The starting design was a 123-residue nanobody modelled against a carrier domain-containing protein from Bacillota. All structures and binding outcomes described here were computed rather than measured.

Target sequence: MNNLDFEEFKKAISDYVGVDTEEINENTDVYDDLYLDSLGLFGLGSEITDIFGLTVPLSLVASISKVGEIFDLLNEKGIPAED

Starting nanobody, numbered sequentially along the chain: EVQLVESGGGLVQPGRSLTLSCAASGFTISNAVSGWYRQAPGKQRELVAAILGSRKEPADSVKGRFTISRDNAKNSIYLQMNSLRPEDTALYYCAIDSNRKGYSRRGANEQYWGQGTQVTVSS

Backbone model:
């Protein structure tokens, strides 16, 4: 079921962090390039969950940092949110 | 002016419980991303638990033992720490990320931090 659109994914990140979508690609680092920390990443993840209805455990995201890696993780291992 | 005041730290024996509190003023936390960090001597600061709305995420190292909560009426967040272990010894910080949706150049993530409350778990 997980067939996320990368451009929609980038827009969600763009809206959350305030960076134009044209500045975001699969190699963008959420920590180094978007200046998030662990709390900020949780907040971004919650926003993505609100938009796409998918969630992954934060522990799986903690070892990755690239936008493309997070996108792939959501597509591969994302589960429906909201219980 | 935003202020975060932590309380509830102390010296406790292993296996005991503590509740940390963080009272916020100058900022309404009901829709903010909030959490607890900790830093032990010689180690990097790490996120312990985060909350936004009804979503809560404890770190793996404390899952099942620590619970984060928020009381919107008191504009406060809490950390219930059960089954404390010596490795939980650290300075615990409350943090708020006042992220804004929408366009913002050079996102000044307005993170606010308390001064910390010490938790020491020792026999």
């Amino acid at each position: 079921m997980n067939n996320l659109d990368f451009e929609e994914f980038k827009k969600a990140i763009s809206d959350y962090v305030g960076v134009d979508t044209e500045e975001i690609n699969e190699n963008t680092d959420v920590y180094d390039d978007l200046y998030l920390d662990s709390l900020g990443l949780f907040g971004l993840g919650s926003e993505i969950t609100d938009i796409f209805g998918l969630t992954v455990p934060l522990s799986l995201v903690a070892s990755i940092s690239k936008v493309g890696e997070i996108f792939d993780l959501l597509n591969e291992k994302g589960i429906p949110a909201e219980d | 002016e935003v202020q975060l005041v932590e309380s509830g730290g102390g010296l406790v024996q292993p296996g005991r419980s503590l509740t940390l509190s963080c009272a916020a003023s100058g900022f309404t936390i009901s829709n903010a991303v909030s959490g607890w960090y900790r830093q032990a001597p010689g180690k990097q600061r790490e996120l312990v638990a985060a909350i936004l709305g009804s979503r809560k995420e404890p770190a793996d190292s404390v899952k099942g033992r620590f619970t984060i909560s928020r009381d919107n009426a008191k504009n406060s967040i809490y950390l219930q720490m059960n089954s404390l272990r010596p490795e939980d010894t650290a300075l615990y910080y409350c943090a708020i990320d006042s992220n804004r949706k929408g366009y913002s150049r050079r996102g000044a993530n307005e993170q606010y931090w308390g001064q910390g409350t010490q938790v020491t778990v020792s026999s």

The nanobody sat on a largely helical surface around the target's hydrophobic Leu39 and Phe42. Val33 in CDR1 touched both, framework Tyr37 and Leu47 lay against the leucine, and Ala50, Leu52 and Glu57 in CDR2 gathered around the phenylalanine. Polar contacts bordered this patch: binder Arg55 formed a salt bridge with target Asp50, while binder Tyr37 and Gln111 hydrogen-bonded to target Asp37, which also lay near the like charge of binder Asp97.

Each step edited the template, meaning the best design so far, which at first was this nanobody.

## Step 1: CDR1 and CDR3

Val33Thr/Asn99Arg/Arg100Tyr scored level with the template. Threonine, similar in shape to valine, stayed against target Leu39 and Phe42 but lost Gly43. In CDR3, Arg99 rested on target Tyr16 where asparagine had hydrogen-bonded to its backbone, and Tyr100 found no lasting partner.

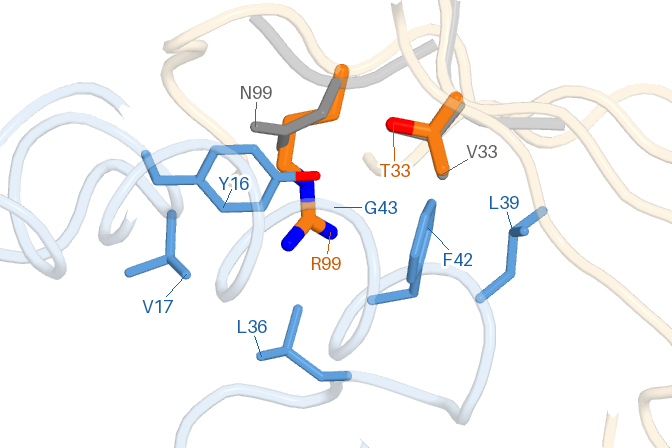
Val33Thr and Asn99Arg, with old side chains in gray, new ones in orange, and target residues including Tyr16, Leu39 and Phe42 in blue. In every panel, a dashed line is a polar contact in that particular model; a bond that most other predictions lack is treated as absent in the text.

## Step 2: Positions 57, 99 and 107

Glu57Gln/Asn99Ile/Gly107Ser left predicted affinity about the same. Gln57 and Ile99 still touched the target but gave up hydrogen bonds to its backbone at Leu58 and Tyr16, and Ser107 made no stable contact. New packing elsewhere, including binder Arg105 against target Leu36, may have offset the losses.

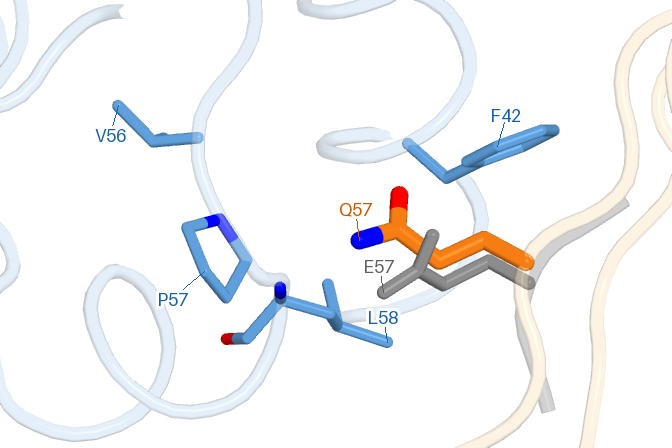
Glu57Gln beside target Phe42 and Leu58.

## Step 3: Tryptophan in CDR1

Val33Trp scored far below the template. Valine had fitted against target Leu39, Phe42 and Gly43, whereas the variant could not be placed reliably. This lone edit suggested that the centre of the interface had no room for a bulky indole ring.

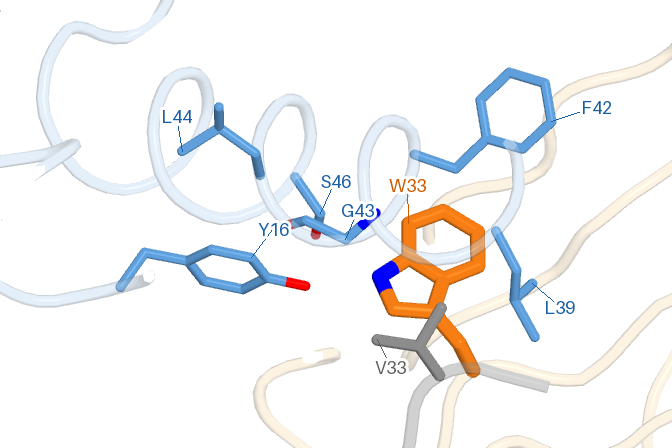
Val33Trp with target Leu39, Phe42 and Gly43.

## Step 4: Positions 50, 55 and 102

With Ala50Tyr/Arg55Lys/Gly102Asn, predicted affinity fell sharply, and no dependable binding geometry emerged. Tyrosine may have crowded target Phe42, where the small alanine had sat. Lysine kept arginine's charge but perhaps could not engage target Ser46 and Asp50 together. Neither effect could be separated from the loss of a flexible CDR3 glycine.

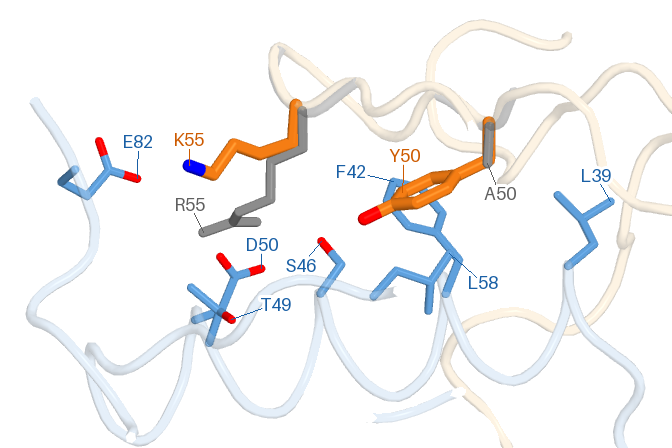
Arg55Lys and Ala50Tyr, laid onto the template's pose, near target Phe42, Ser46 and Asp50.

## Step 5: Lysine at 111

Gln111Lys made no appreciable difference in silico. At this CDR3 position, a hydrogen bond to target Asp37 became a salt bridge. Charged groups pay a price for shedding water, which may have cancelled the added attraction.

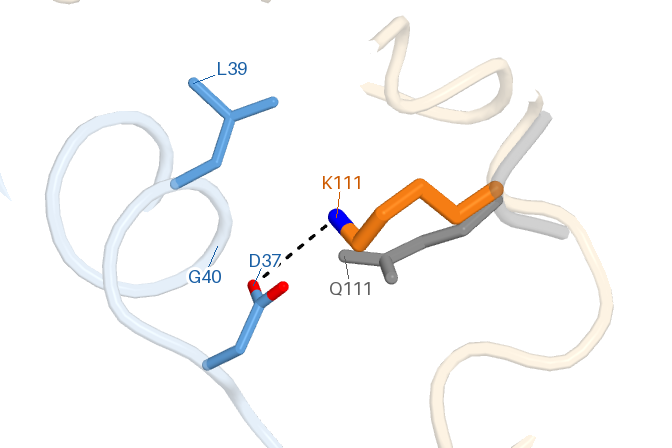
Gln111Lys next to target Asp37, Leu39 and Gly40.

## Step 6: Leucine and two aromatics

Arg55Leu/Glu57Tyr/Tyr103Trp was predicted to destabilize the complex severely. Arg55 had engaged target Ser46, Thr49 and Asp50, and Glu57 had lain against target Phe42 and Leu58, while Tyr103 was peripheral. The variant's placement was uncertain, but leucine can form neither arginine's side-chain hydrogen bond nor its salt bridge, a plausible part of the cost.

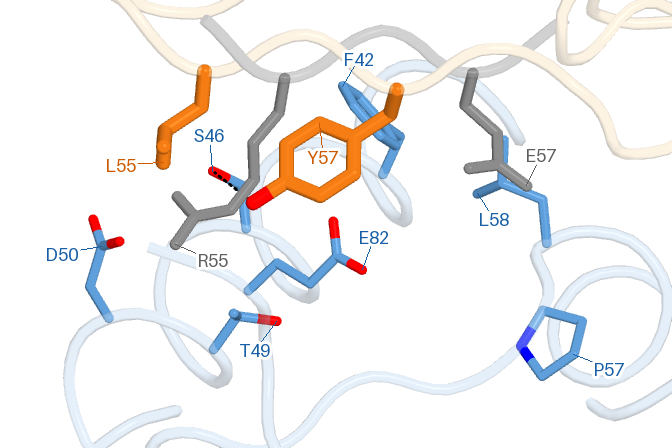
Glu57Tyr and Arg55Leu with target Phe42, Ser46, Asp50 and Leu58.

## Step 7: Positions 33, 35 and 105

Val33Ile/Gly35Ala/Arg105Ser underperformed by a wide margin in silico and gave no trustworthy pose. Both CDR1 edits added a carbon near target Leu39, so crowding was a possible cause. Arg105 in CDR3 had only grazed target Gly18, though its replacement could also have mattered.

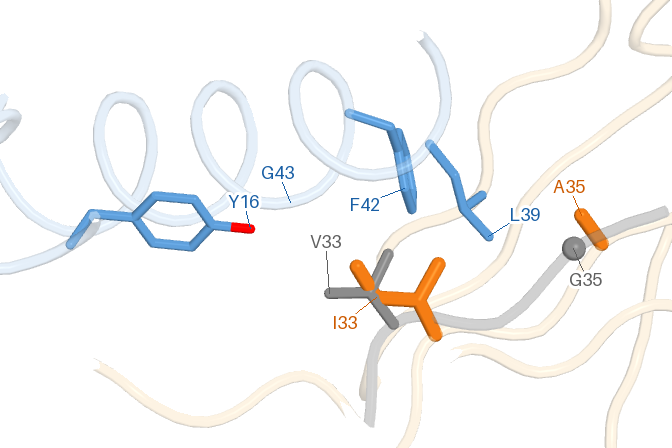
Val33Ile and Gly35Ala near target Leu39, Phe42 and Gly43.

## Step 8: Three rings

After Leu52Phe/Asn99Phe/Tyr103His, the modelled interaction was about as strong as before. Phe52 reached beyond target Phe42 to Gly43 and Ser46, Phe99 leaned on target Tyr16, and His103 remained marginal. However, the hydrogen bond from position 99 disappeared, as did the contact between binder Val33 and target Phe42. Wider coverage brought no net gain.

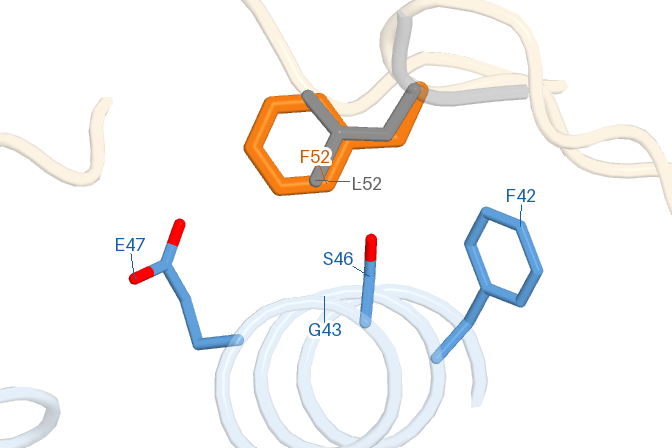
Leu52Phe alongside target Phe42, Gly43 and Ser46.

## Step 9: An edit in each CDR

Val33Thr/Lys56Thr/Arg100Tyr scored on a par with the template. Thr33 again held target Leu39 and Phe42, supporting the idea that a valine-like shape suited this spot. Thr56 merely brushed target Phe42, and Tyr100 did the same at target Tyr16 and Glu47.

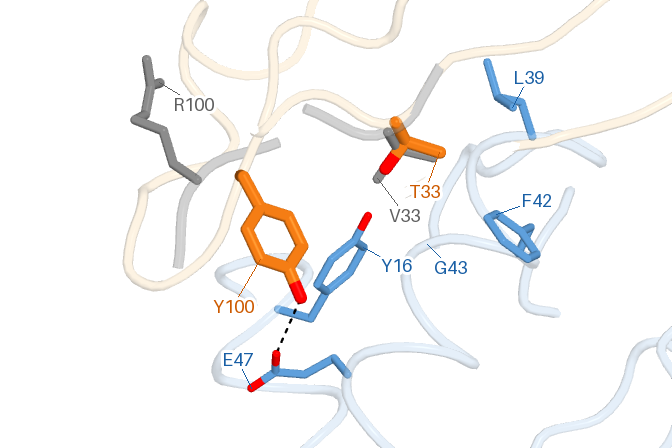
Val33Thr and Arg100Tyr with target Tyr16, Leu39, Phe42 and Glu47.

## Step 10: Tryptophan in CDR3

Arg100Trp neither raised nor lowered predicted affinity noticeably. The indole settled against target Tyr16, which arginine had hardly reached. Unlike position 33, this loop position accepted a large ring, probably because it lay at the more open rim.

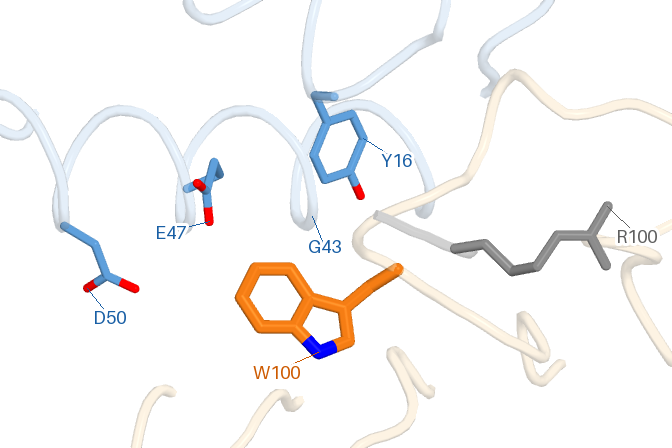
Arg100Trp near target Tyr16 and Glu47, with the old binder laid onto the new pose.

## Step 11: Positions 55, 57 and 103

Arg55Leu/Glu57Met/Tyr103His weakened the modelled interaction, and the nanobody's position became uncertain. His103 had been tolerated in step 8, so suspicion fell on the CDR2 pair. As in step 6, leucine removed the group that had bonded to target Ser46 and Asp50, although that edit was not tested alone.

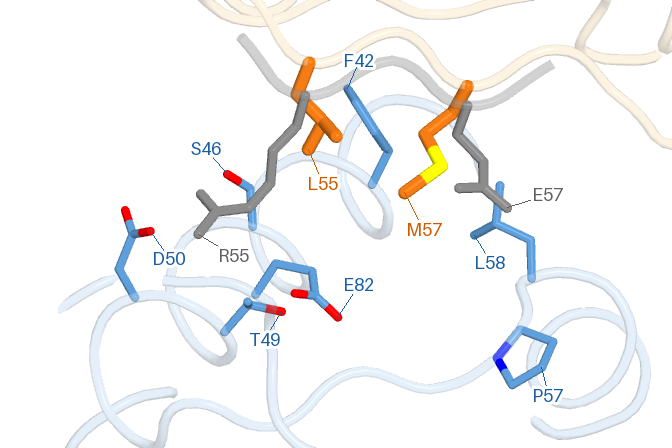
Arg55Leu and Glu57Met with target Phe42, Ser46, Asp50 and Leu58.

## Step 12: Valine at 52

Leu52Val outperformed the template in silico. The shorter CDR2 side chain touched target Phe42 just as leucine had, while binder Val33 lost its contact with that ring. These contacts did not explain the gain, though valine's more restricted shape may have been easier to seat. Leu52Val was carried forward in the new template.

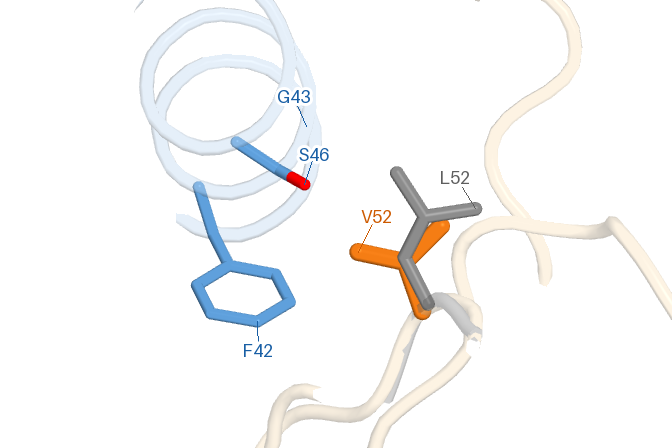
Leu52Val beside target Phe42, Gly43 and Ser46.

## Step 13: Lysine at 53

Gly53Lys scored about the same as the new template. Glycine had made no consistent contact, whereas lysine reached from CDR2 to form salt bridges with target Glu47 and Asp50. As in step 5, added charge pairing did not translate into a predicted benefit, and the edit was not kept.

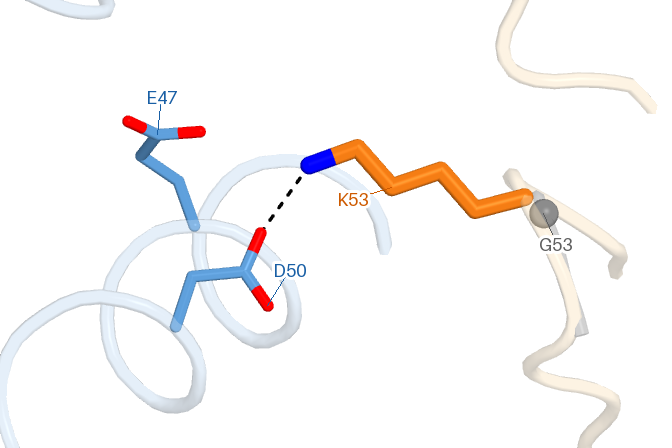
Gly53Lys with target Glu47 and Asp50.

## Step 14: Positions 51, 100 and 105

Ile51Trp/Arg100Gln/Arg105Glu caused a steep fall in predicted affinity, leaving no credible pose. Ile51 had scarcely met target Phe42, so tryptophan may instead have disturbed the packing beneath CDR2. The other edits removed an arginine that now rested on target Tyr16 and made CDR3 more negative, probably a poor match for this acidic target.

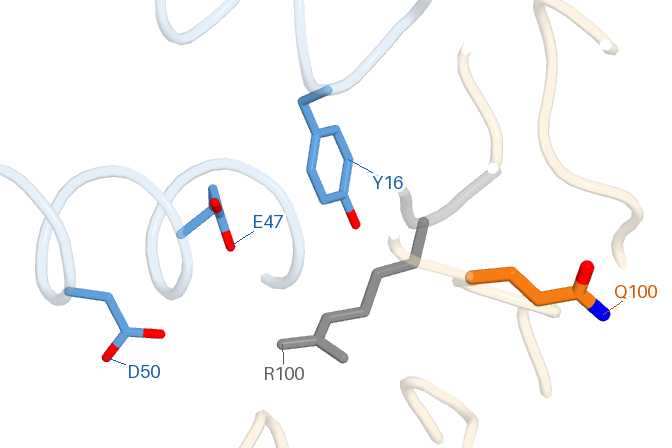
Arg100Gln, superimposed on the template's pose, near target Tyr16, Glu47 and Asp50.

## Step 15: Histidine at 55

Arg55His scored below the template. Histidine still touched target Ser46, Thr49 and Asp50 and hydrogen-bonded to the aspartate. It lost the salt bridge, however, along with arginine's hydrogen bonds to the side chain and backbone of target Ser46. This single edit was the clearest sign that arginine's reach, charge and hydrogen-bond donors suited the site.

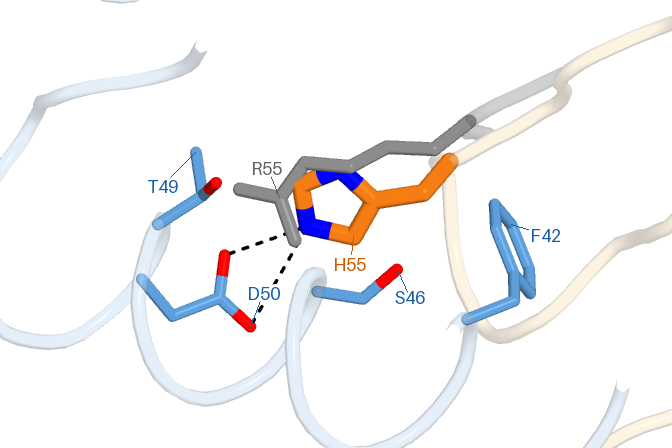
Arg55His facing target Ser46, Thr49 and Asp50.

## Step 16: Three edits in CDR2

With Ile51Leu/Arg55Tyr/Glu57Ser, the modelled interaction became much weaker. Tyr55, like histidine, offered target Asp50 a hydrogen bond in place of a salt bridge and no longer bonded to target Ser46. Ser57 stayed against target Phe42 and Leu58 without the backbone hydrogen bond, and Leu51 remained at the fringe. The loss of arginine probably contributed, perhaps compounded by the other edits.

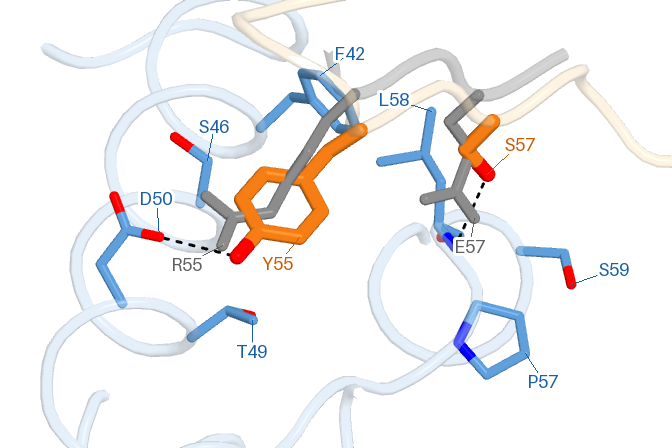
Arg55Tyr and Glu57Ser with target Phe42, Ser46, Asp50 and Leu58.

## Step 17: Positions 33, 51 and 100

Val33Asn/Ile51Val/Arg100Asn was predicted to destabilize the complex greatly, and its geometry was left unresolved. Val33 had lain against target Leu39 and Gly43, where a polar amide would probably fit less well than valine or threonine. Shortening Ile51, or removing the arginine that touched target Tyr16, may have added to the damage.

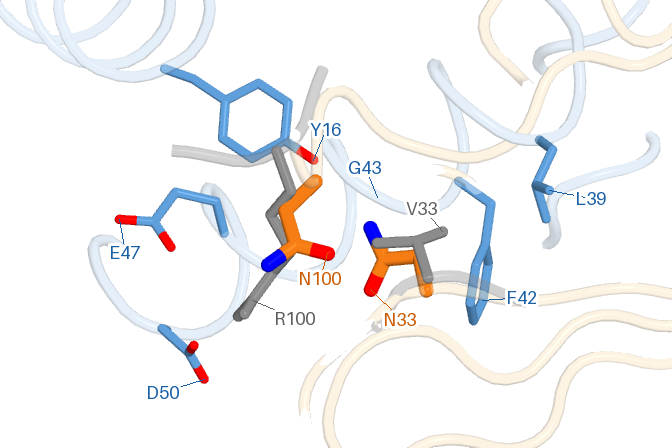
Val33Asn and Arg100Asn, overlaid on the template's pose, with target Tyr16, Leu39 and Gly43.

## Step 18: Three edits in CDR3

Arg100Tyr/Asn109Leu/Gln111Arg raised predicted affinity, and the pose shifted. Asn109 had only skimmed target Tyr35 and Leu36, but leucine lay against target Tyr16, taking over from position 100, which now had no steady partner. Arg111 turned the hydrogen bond with target Asp37 into a salt bridge and also packed against target Leu39.

Elsewhere, binder Val33 regained target Phe42 and binder Arg106 paired with target Asp20. Binder Asp97 lost its contact with target Leu39 but also drew away from target Asp37, plausibly easing repulsion. No single edit could be credited, and all three entered the template.

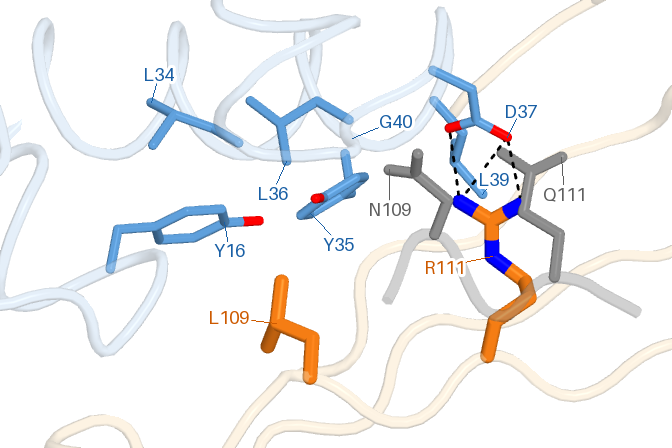
Gln111Arg and Asn109Leu with target Tyr16, Asp37 and Leu39.

## Step 19: Lysine and two methionines

Gly53Lys/Lys56Met/Glu57Met roughly matched the template in silico and was not retained. Lys53 formed a salt bridge with target Asp50, while the one between binder Arg106 and target Asp20 was lost. Met56 stayed clear of the target. Met57 preserved glutamate's packing against target Phe42 and Leu58, suggesting that a negative charge was dispensable there.

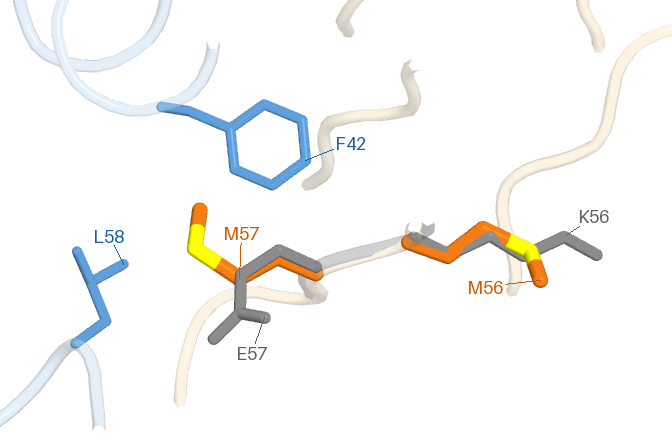
Glu57Met and Lys56Met shown with target Phe42 and Leu58.

## The resulting design

The best design was the template from step 18, carrying Leu52Val/Arg100Tyr/Asn109Leu/Gln111Arg. It scored far above the starting nanobody, and its interface was predicted with moderate confidence.

Final sequence: EVQLVESGGGLVQPGRSLTLSCAASGFTISNAVSGWYRQAPGKQRELVAAIVGSRKEPADSVKGRFTISRDNAKNSIYLQMNSLRPEDTALYYCAIDSNYKGYSRRGALERYWGQGTQVTVSS

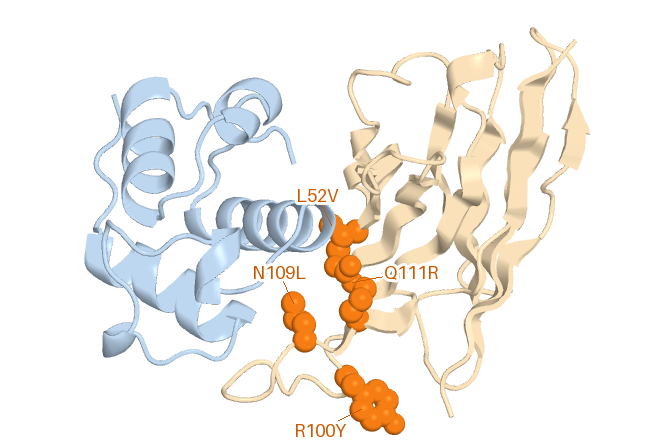
The whole final complex, with the target in pale blue, the binder in pale orange, and side chains that differ from the start as orange spheres.

The predictions favored compact hydrophobic side chains over target Leu39 and Phe42, supplied by binder Val33, Ala50 and Val52 beside the unedited framework Tyr37 and Leu47. Position 33 tolerated threonine, and valine beat leucine at 52. Next to this patch, arginine at 55 was preferred for bonding to target Ser46 and Asp50, and every variant lacking it scored lower. Position 57 accepted glutamate, glutamine or methionine against target Phe42 and Leu58. In CDR3, the favored combination placed a hydrophobic Leu109 on target Tyr16 and positive Arg111 and Arg106 opposite target Asp37 and Asp20.

The predictions argued most directly against tryptophan at 33 and against replacing Arg55. Less certainly, because the edits came in groups, they disfavored isoleucine or asparagine at 33, added bulk at 35, 50 or 51, and a more negative CDR3. An extra salt bridge or aromatic contact at the rim was not, on its own, enough to raise predicted affinity.